# Mutating a minibinder against Nocardiopsis PNPL.19

Target, PNPL.19: MNSTVITSFGYRHPGGIPTNADLVVDLRHRLYNPPEDPKVRAAMVAATGLEEHVRAYVLATDGADEVISEILAAMDTLRAQKGRPLRVAIGCQGGRHRSVVIAAEVASATGATVVHRDVTLPVIR

Starting binder, 72 residues: DEDEDEEDEEDRRQLISFAGVDLSPEQKAKVHRAQVEHRRKYRELRRRGASRSERDKVRDELARELAKVIAQ

Backbone model:
């Protein structure tokens, strides 16, 4: 039974980086490539990474596969070294889109539990 | 100033921090370099339509390299 927990969060939120994380993933600079389609961009702003059209957009972004691969490699390494479940924090600026989608994918791939800390909080400007 | 440059500088920005491990500055640099190198290899494989099996092998290489660095 896998008790590793992956927490998505937003760097702009007062909670900051989740404490006691074994790994911290910073997506602020890896999510530099905004949607080209204005409709997808508008839908993304109005929605969250819990919604399929946002999820599909994020996963189709160049680099999403490689980011997930890097996270999986790091988790594999550290879990083997520590011999215990991990606490993984994955953040983007707002904690509503990219970190939500990436955290869910990594959790699905590893059997970990996912917690979306900021996905339902108001947008912070 | 920490955020003076907004351009995409993958090599200068850490994607993943091993916050739960006490790494020396040299270990941190090696981890970062390994991750940047993996990013480039993985993107090339994706561009040429490489299989999931090939992409998984590149991920396994990263995991082995990270294990070596962290064990030091």
């Amino acid at each position: 039974m896998n008790s590793t927990v992956i927490t998505s969060f937003g760097y702009r939120h007062p909670g900051g980086i989740p404490t006691n994380a074994d790994l911290v993933v910073d997506l602020r600079h890896r999510l530099y490539n905004p949607p080209e389609d204005p409709k997808v961009r508008a839908a993304m702003v109005a929605a969250t990474g819990l919604e399929e059209h946002v999820r599909a957009y994020v996963l189709a972004t160049d680099g999403a596969d490689e980011v997930i691969s890097e996270i999986l490699a790091a988790m594999d390494t550290l879990r083997a070294q520590k011999g215990r479940p991990l606490r993984v924090a994955i953040g983007c600026q707002g904690g509503r889109h990219r970190s939500v989608v990436i955290a869910a994918e990594v959790a699905s791939a590893t059997g970990a539990t996912v917690v979306h800390r900021d996905v339902t909080l108001p947008v912070i400007r | 100033d920490e955020d003076e440059d907004e351009e995409d500088e993958e090599d200068r920005r850490q994607l993943i921090s091993f916050a739960g491990v006490d790494l020396s500055p040299e270990q941190k640099a090696k981890v970062h370099r390994a991750q940047v190198e993996h990013r480039r290899k993985y993107r090339e494989l994706r561009r040429r339509g490489a299989s999931r099996s090939e992409r998984d092998k590149v991920r396994d290489e990263l995991a082995r390299e990270l294990a070596k660095v962290i064990a030091q």

The target site comprises a strand, Leu23 to Asp26, nearby loops and a helix. The helix is acidic around Asp65, Glu66 and Glu70, and more nonpolar around Ala73, Ala74 and Leu78. The binder pairs its backbone with the target strand and lays two helices against the target helix.

All structures and binding effects here are computed rather than measured, so they may be mistaken. Each mutant is built from and compared with the baseline, the best binder so far.

## 1. I16N and R43H

Binder Ile16 rests against target Glu70, Ile71 and Ala74; binder Arg43 forms a salt bridge with target Glu66. Which binds more tightly, mutant or baseline?

Prediction: The baseline, by far. The mutant cannot be placed reliably. Burying a polar group, losing the bridge or both may be responsible.

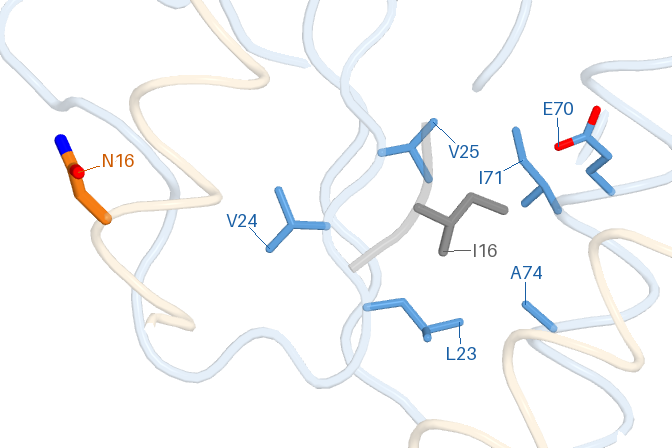
I16N overlaid on the baseline pose near target Glu70, Ile71 and Ala74, with the old side chain gray, the new orange and target residues blue. Throughout, dashed lines are the polar contacts of just the one model drawn; the text follows the consensus of the predictions, so the two can differ.

## 2. H38S and R46M

Binder His38 hydrogen-bonds to target Ser69, and binder Arg46 pairs with target Asp62 and Asp65. Gain, loss or no change?

Prediction: Essentially no change, so the baseline stays. Binder Ser38 makes no lasting contact and Met46 only grazes target Asp65, suggesting that these polar interactions are dispensable.

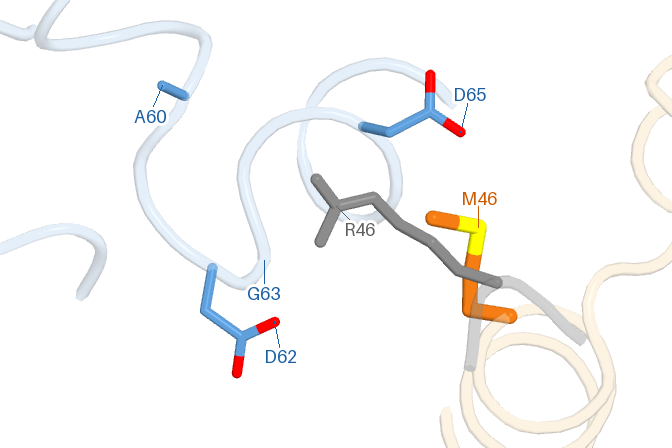
R46M with target Asp62 and Asp65.

## 3. Q14M and G20F

In the binder's loops, Gln14 brushes target Asp26, while the Gly20 backbone hydrogen-bonds to target Asp22 and Lys82. What happens to binding?

Prediction: It probably deteriorates. Binder Met14 still brushes target Asp26, but Phe20 leans on target Asp22 without either hydrogen bond. Glycine may permit a backbone shape that phenylalanine resists.

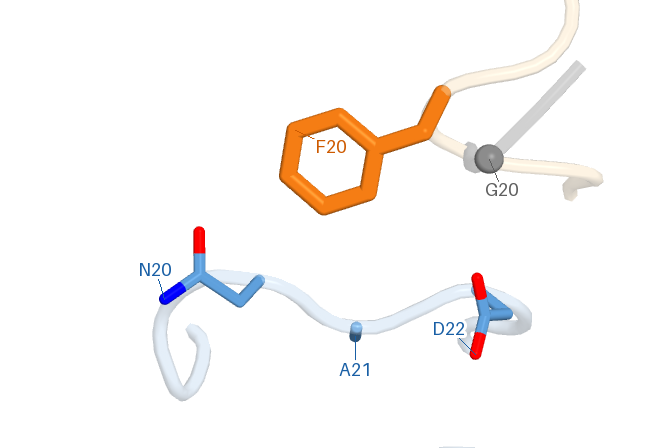
G20F with target Asn20, Ala21 and Asp22.

## 4. L15A and Y42N

Binder Leu15 nestles among target Val25, Arg30, Val67 and Glu70; binder Tyr42 covers target Asp65, Glu66 and Ser69. Is the mutant likely to be stickier?

Prediction: No, likely far less sticky. Binder Ala15 keeps only its backbone bond to target Asp26, and Asn42 reaches only target Glu66. Reduced packing plausibly explains the loss.

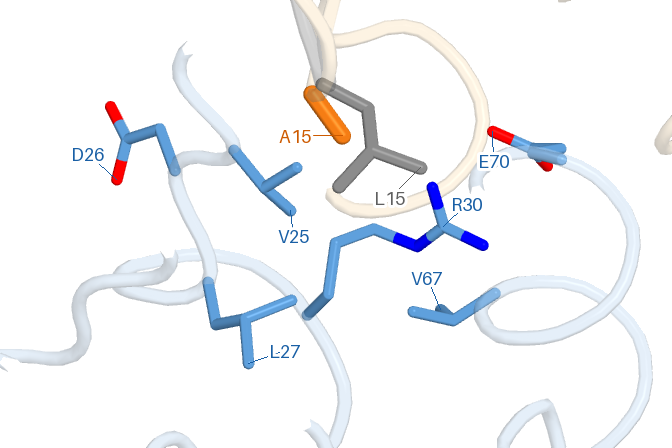
L15A with target Val25, Arg30, Val67 and Glu70.

## 5. F18N and L66Q

Phe18, on the binder strand, contacts target Leu23, Ala74 and Leu78. Leu66, on the binder's second helix, meets target Thr77. Does mutant or baseline hold more tightly?

Prediction: The baseline, by a wide margin. No dependable binding arrangement emerges, perhaps because amides suit this largely nonpolar patch poorly.

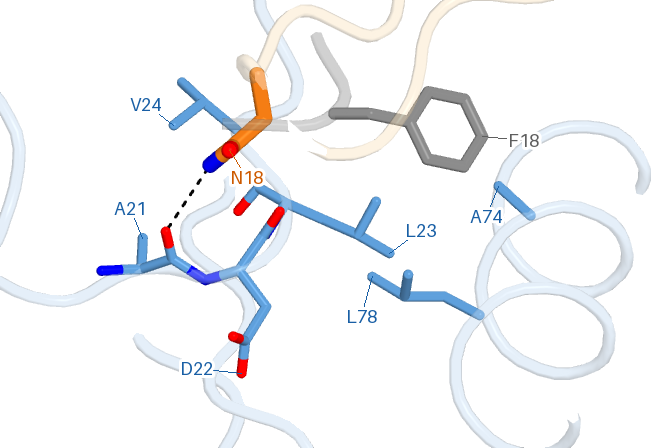
F18N with target Leu23, Ala74 and Leu78.

## 6. V21S and R39L

Binder Val21 touches target Leu78. Binder Arg39 bridges to target Glu70, though it also lies near the positive target Arg30. Does binding gain, lose or stay level?

Prediction: A large loss. Binder Ser21 makes only glancing contacts, Leu39 settles against target Arg30, and hydrogen bonds to target Ser69 and Lys82 disappear. These losses apparently outweigh any relief from charge repulsion.

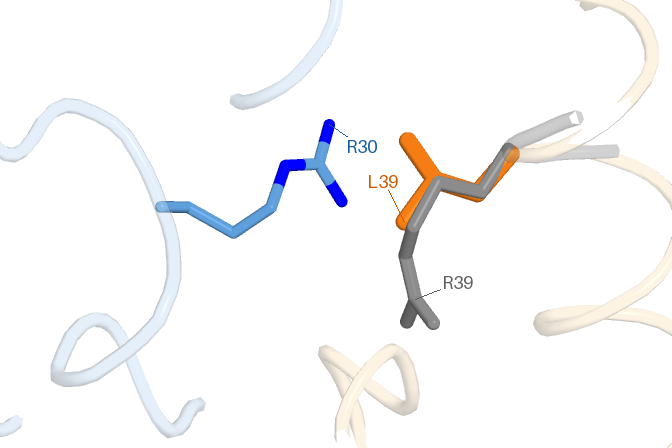
R39L beside target Arg30, with the old binder overlaid on the new pose.

## 7. L15M and I16K

Binder Leu15 and Ile16 sit between the target's strand and helix, touching its Val25 and Ile71, respectively. How does binding respond?

Prediction: It probably deteriorates sharply, and the mutant's placement is uncertain. Burying lysine's charge could be costly, although methionine may contribute.

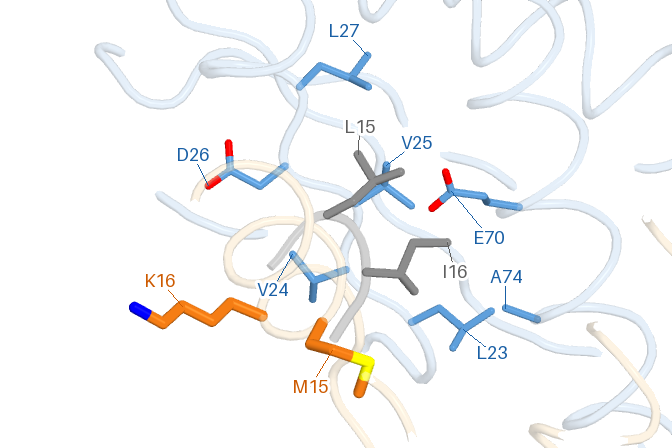
L15M and I16K overlaid on the baseline pose near target Val25, Glu70 and Ala74.

## 8. Q35K and L66R

Gln35, on the binder's first helix, skims target Glu70; binder Leu66 contacts target Thr77. Are these mutations likely to make the binder stickier?

Prediction: No, likely much less sticky. Binder Lys35 hardly engages, while Arg66 bridges to target Glu70 and touches target Ala73. The binder shifts and its Gly20 and His38 lose hydrogen bonds, so the new bridge may come at the expense of overall fit.

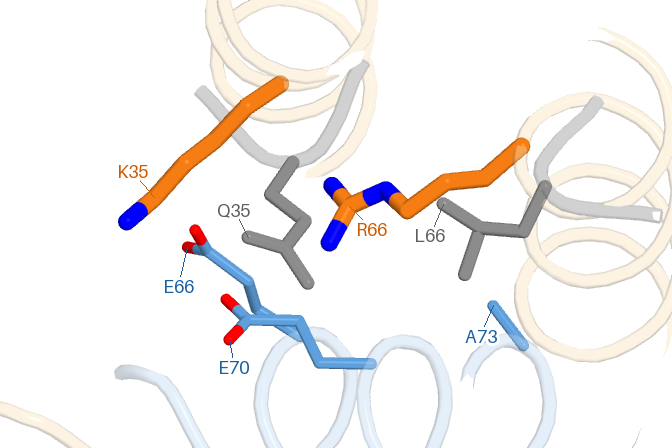
L66R and Q35K with target Glu66, Glu70 and Ala73, the old binder overlaid on the new pose.

## 9. A67T and I70A

Near the binder's C-terminus, Ala67 grazes target Thr77 and Ile70 lies against target Gln81. Which is the tighter binder, mutant or baseline?

Prediction: The baseline, by far. The mutant yields no trustworthy pose. Threonine may crowd the interface or weaken the helix, and alanine may leave a gap.

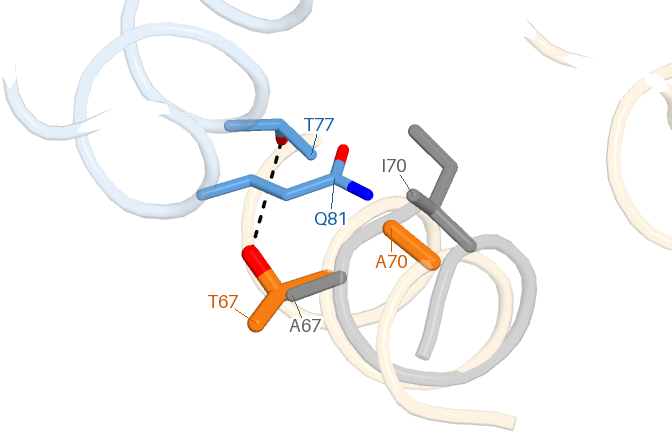
I70A and A67T with target Thr77 and Gln81.

## 10. F18L and R46K

Binder Phe18 touches target Leu23, Ala74 and Leu78, while binder Arg46 bridges to target Asp62 and Asp65. Gain, loss or no change?

Prediction: Gain, and both mutations enter the baseline. Binder Leu18 retains target Leu78, Lys46 pairs with target Asp65, and His38 adds packing against target Ser69. Smaller side chains of similar chemistry may fit more comfortably, but neither mutation can be credited alone.

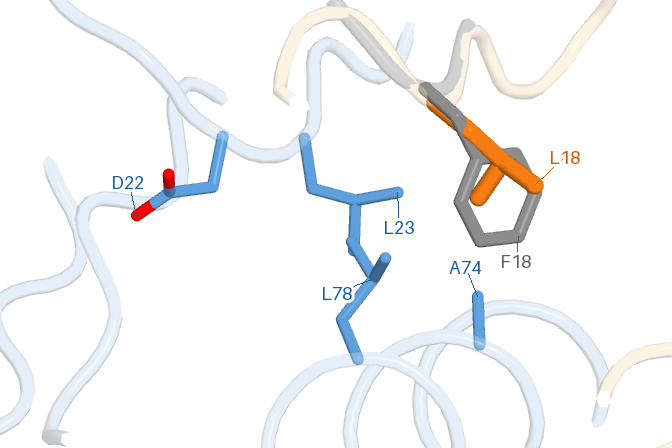
F18L with target Leu23, Ala74 and Leu78.

## 11. I16M and R39F

Binder Ile16 now touches target Leu23 as well as Glu70, Ile71 and Ala74. Binder Arg39 still bridges to target Glu70. What becomes of binding?

Prediction: It probably weakens greatly, with no reliable complex to inspect. Methionine lacks isoleucine's branched shape and phenylalanine cannot form the salt bridge; either could matter.

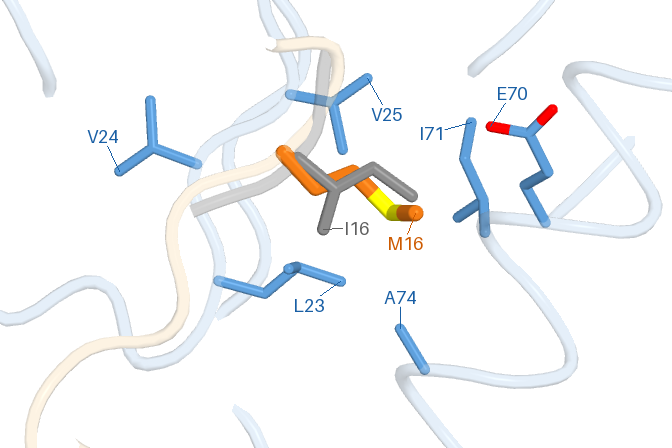
I16M with target Leu23, Glu70, Ile71 and Ala74.

## 12. I16L and S17V

Binder Ile16 fits between target Leu23 and the target helix, while binder Ser17 pairs backbones with target Val24. Is a stickier binder likely?

Prediction: No, likely a far less sticky one, whose position is unresolved. Both replacements are nonpolar, which suggests that hydrophobicity alone is insufficient on this strand.

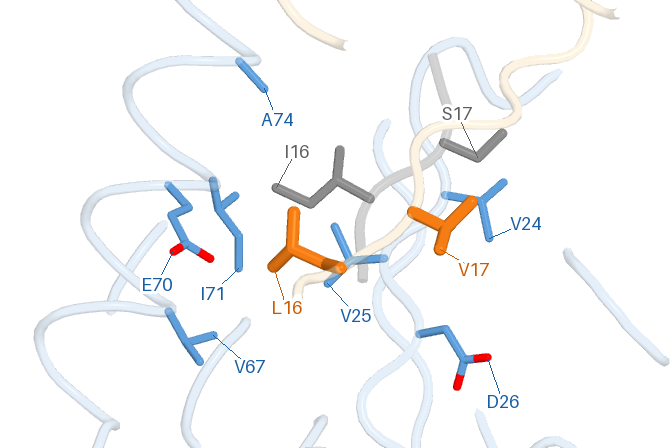
I16L and S17V with target Val24, Ile71 and Ala74.

## 13. L15N and L62Y

Binder Leu15 contacts target Val25, Arg30, Val67 and Glu70; binder Leu62 meets target Glu70 and Ala73. Which binds more tightly, mutant or baseline?

Prediction: Neither; they look equivalent, and the baseline stays. Binder Asn15 keeps the backbone bond to target Asp26 and adds a hydrogen bond to target Arg30, possibly offsetting lost packing. Binder Tyr62 retains target Ala73.

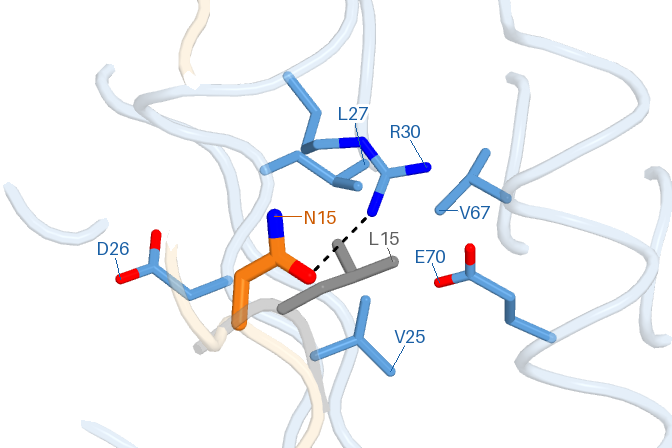
L15N with target Asp26 and Arg30.

## 14. Y42M and I70L

Binder Tyr42 hydrogen-bonds to target Asp65 and spans target Glu66 and Ser69. Binder Ile70 touches target Gln81. Is this a gain, a loss or neither?

Prediction: A large loss. Binder Leu70 keeps its partner, but Met42 reaches only target Glu66 and binder Arg43 loses its salt bridge. The tyrosine ring may help organize this patch.

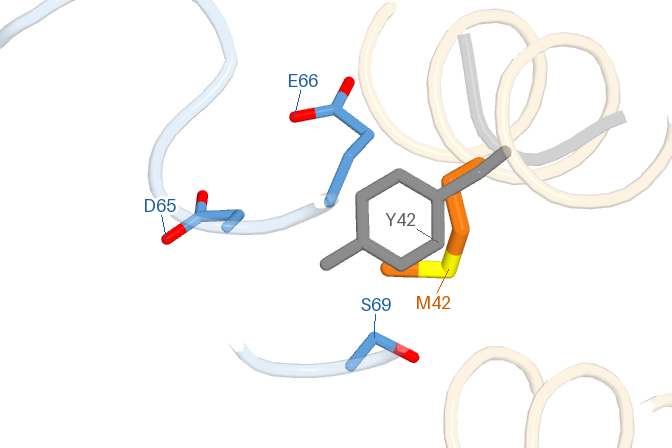
Y42M with target Asp65, Glu66 and Ser69.

## 15. S17T and R55H

Binder Ser17 pairs with the backbone of target Val24, and Arg55, on the binder's second helix, just reaches target Asp65. What happens to binding?

Prediction: It probably improves, and both mutations enter the baseline. Binder Thr17 keeps the pairing and His55 has no persistent partner, so contacts do not explain the gain. Threonine's preference for strands is one possibility.

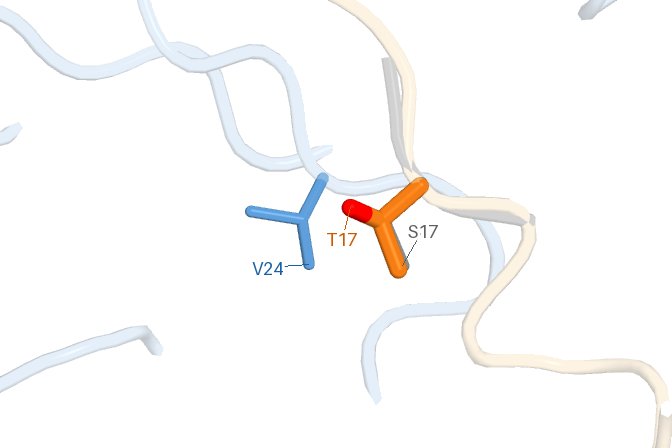
S17T with target Val24.

## 16. L15S and L66E

Binder Leu15 sits among target Val25, Arg30, Val67 and Glu70; binder Leu66 now contacts target Ala74 and Thr77. Is the mutant likely to stick better?

Prediction: No, likely far worse. No convincing pose appears. Serine may leave a cavity, and glutamate would put charge against a mostly nonpolar surface.

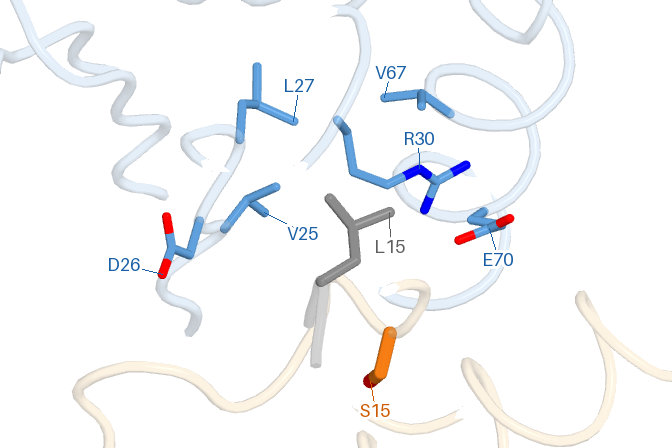
L15S with target Val25, Arg30, Val67 and Glu70.

## 17. H38M and L66E

Binder His38 engages target Ser69 and Glu70, and binder Leu66 covers target Ala74 and Thr77. Does mutant or baseline bind more tightly?

Prediction: The baseline, by a large margin. Binder Met38 retains only target Glu70; binder Glu66 hydrogen-bonds to target Thr77 but leaves target Ala74. Since mutant 2 tolerates replacing His38, L66E is the likelier cause.

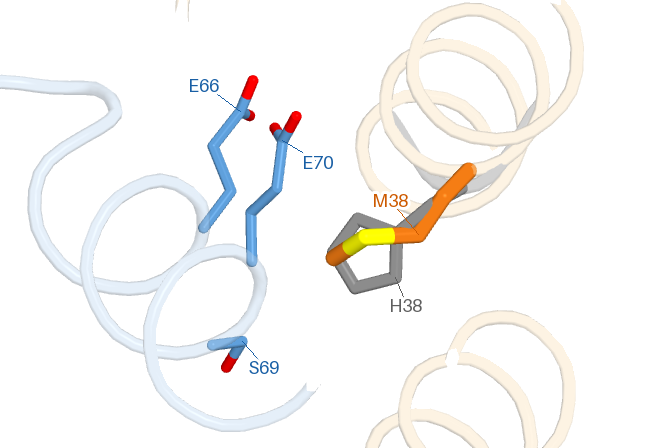
H38M with target Glu66, Ser69 and Glu70.

## 18. D1K and I70N

Binder Asp1 has no regular target partner, while binder Ile70 rests on target Gln81. Gain, loss or no change?

Prediction: A large loss. Binder Lys1 remains unengaged, and Asn70 keeps the contact while adding a hydrogen bond to target Gln81. The contacts leave this result unexplained.

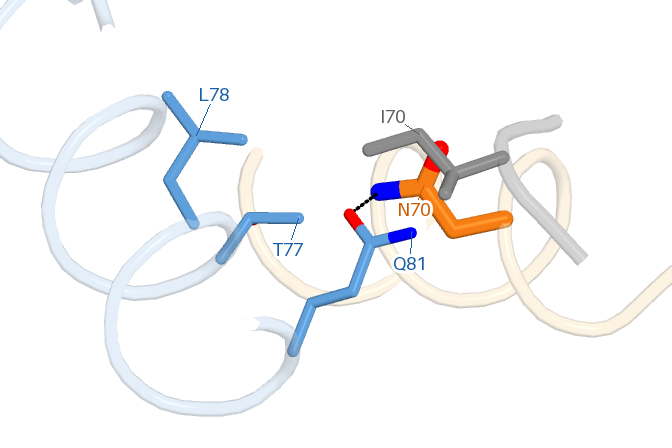
I70N with target Thr77, Leu78 and Gln81.

## The resulting design

The overall best is mutant 15, carrying S17T, F18L, R46K and R55H. It is predicted to bind far better than the starting design.

Final binder: DEDEDEEDEEDRRQLITLAGVDLSPEQKAKVHRAQVEHRRKYRELKRRGASRSEHDKVRDELARELAKVIAQ

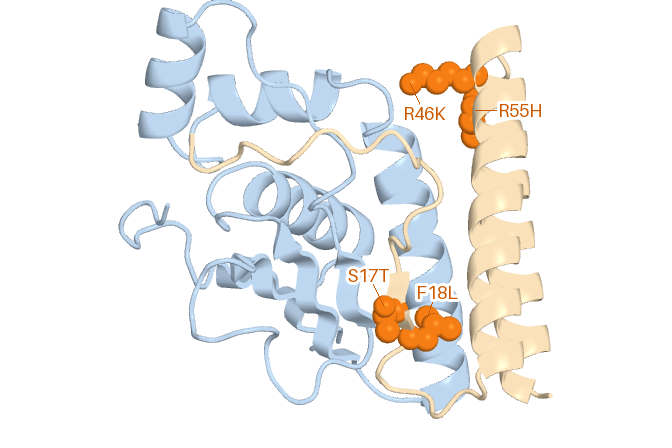
The final complex, with the target pale blue, the binder pale orange and side chains that differ from the start as orange spheres.

## What this target wants

Because mutations come in pairs, preferences at single positions are inferences. Along the target strand, the predictions favor backbone pairing through binder positions 15, 17, 19 and 20, with threonine at 17 and glycine at 20. They favor branched, nonpolar Ile16 and Leu18 on the binder; every mutant replacing Ile16 fares far worse. Binder position 15 suits leucine, though asparagine is tolerated alongside L62Y.

Against the acidic end of the target helix, the predictions favor the binder's aromatic Tyr42 amid positive Arg39, Arg43 and Lys46, with positions 38 and 46 more forgiving. Toward target Thr77 and Gln81, they favor nonpolar binder Leu66 and Ile70.

They disfavor polar or charged replacements at binder positions 16, 18, 66 and 70, very small side chains at 15 and bulk at 20. A new salt bridge or hydrogen bond does not by itself mean better predicted binding.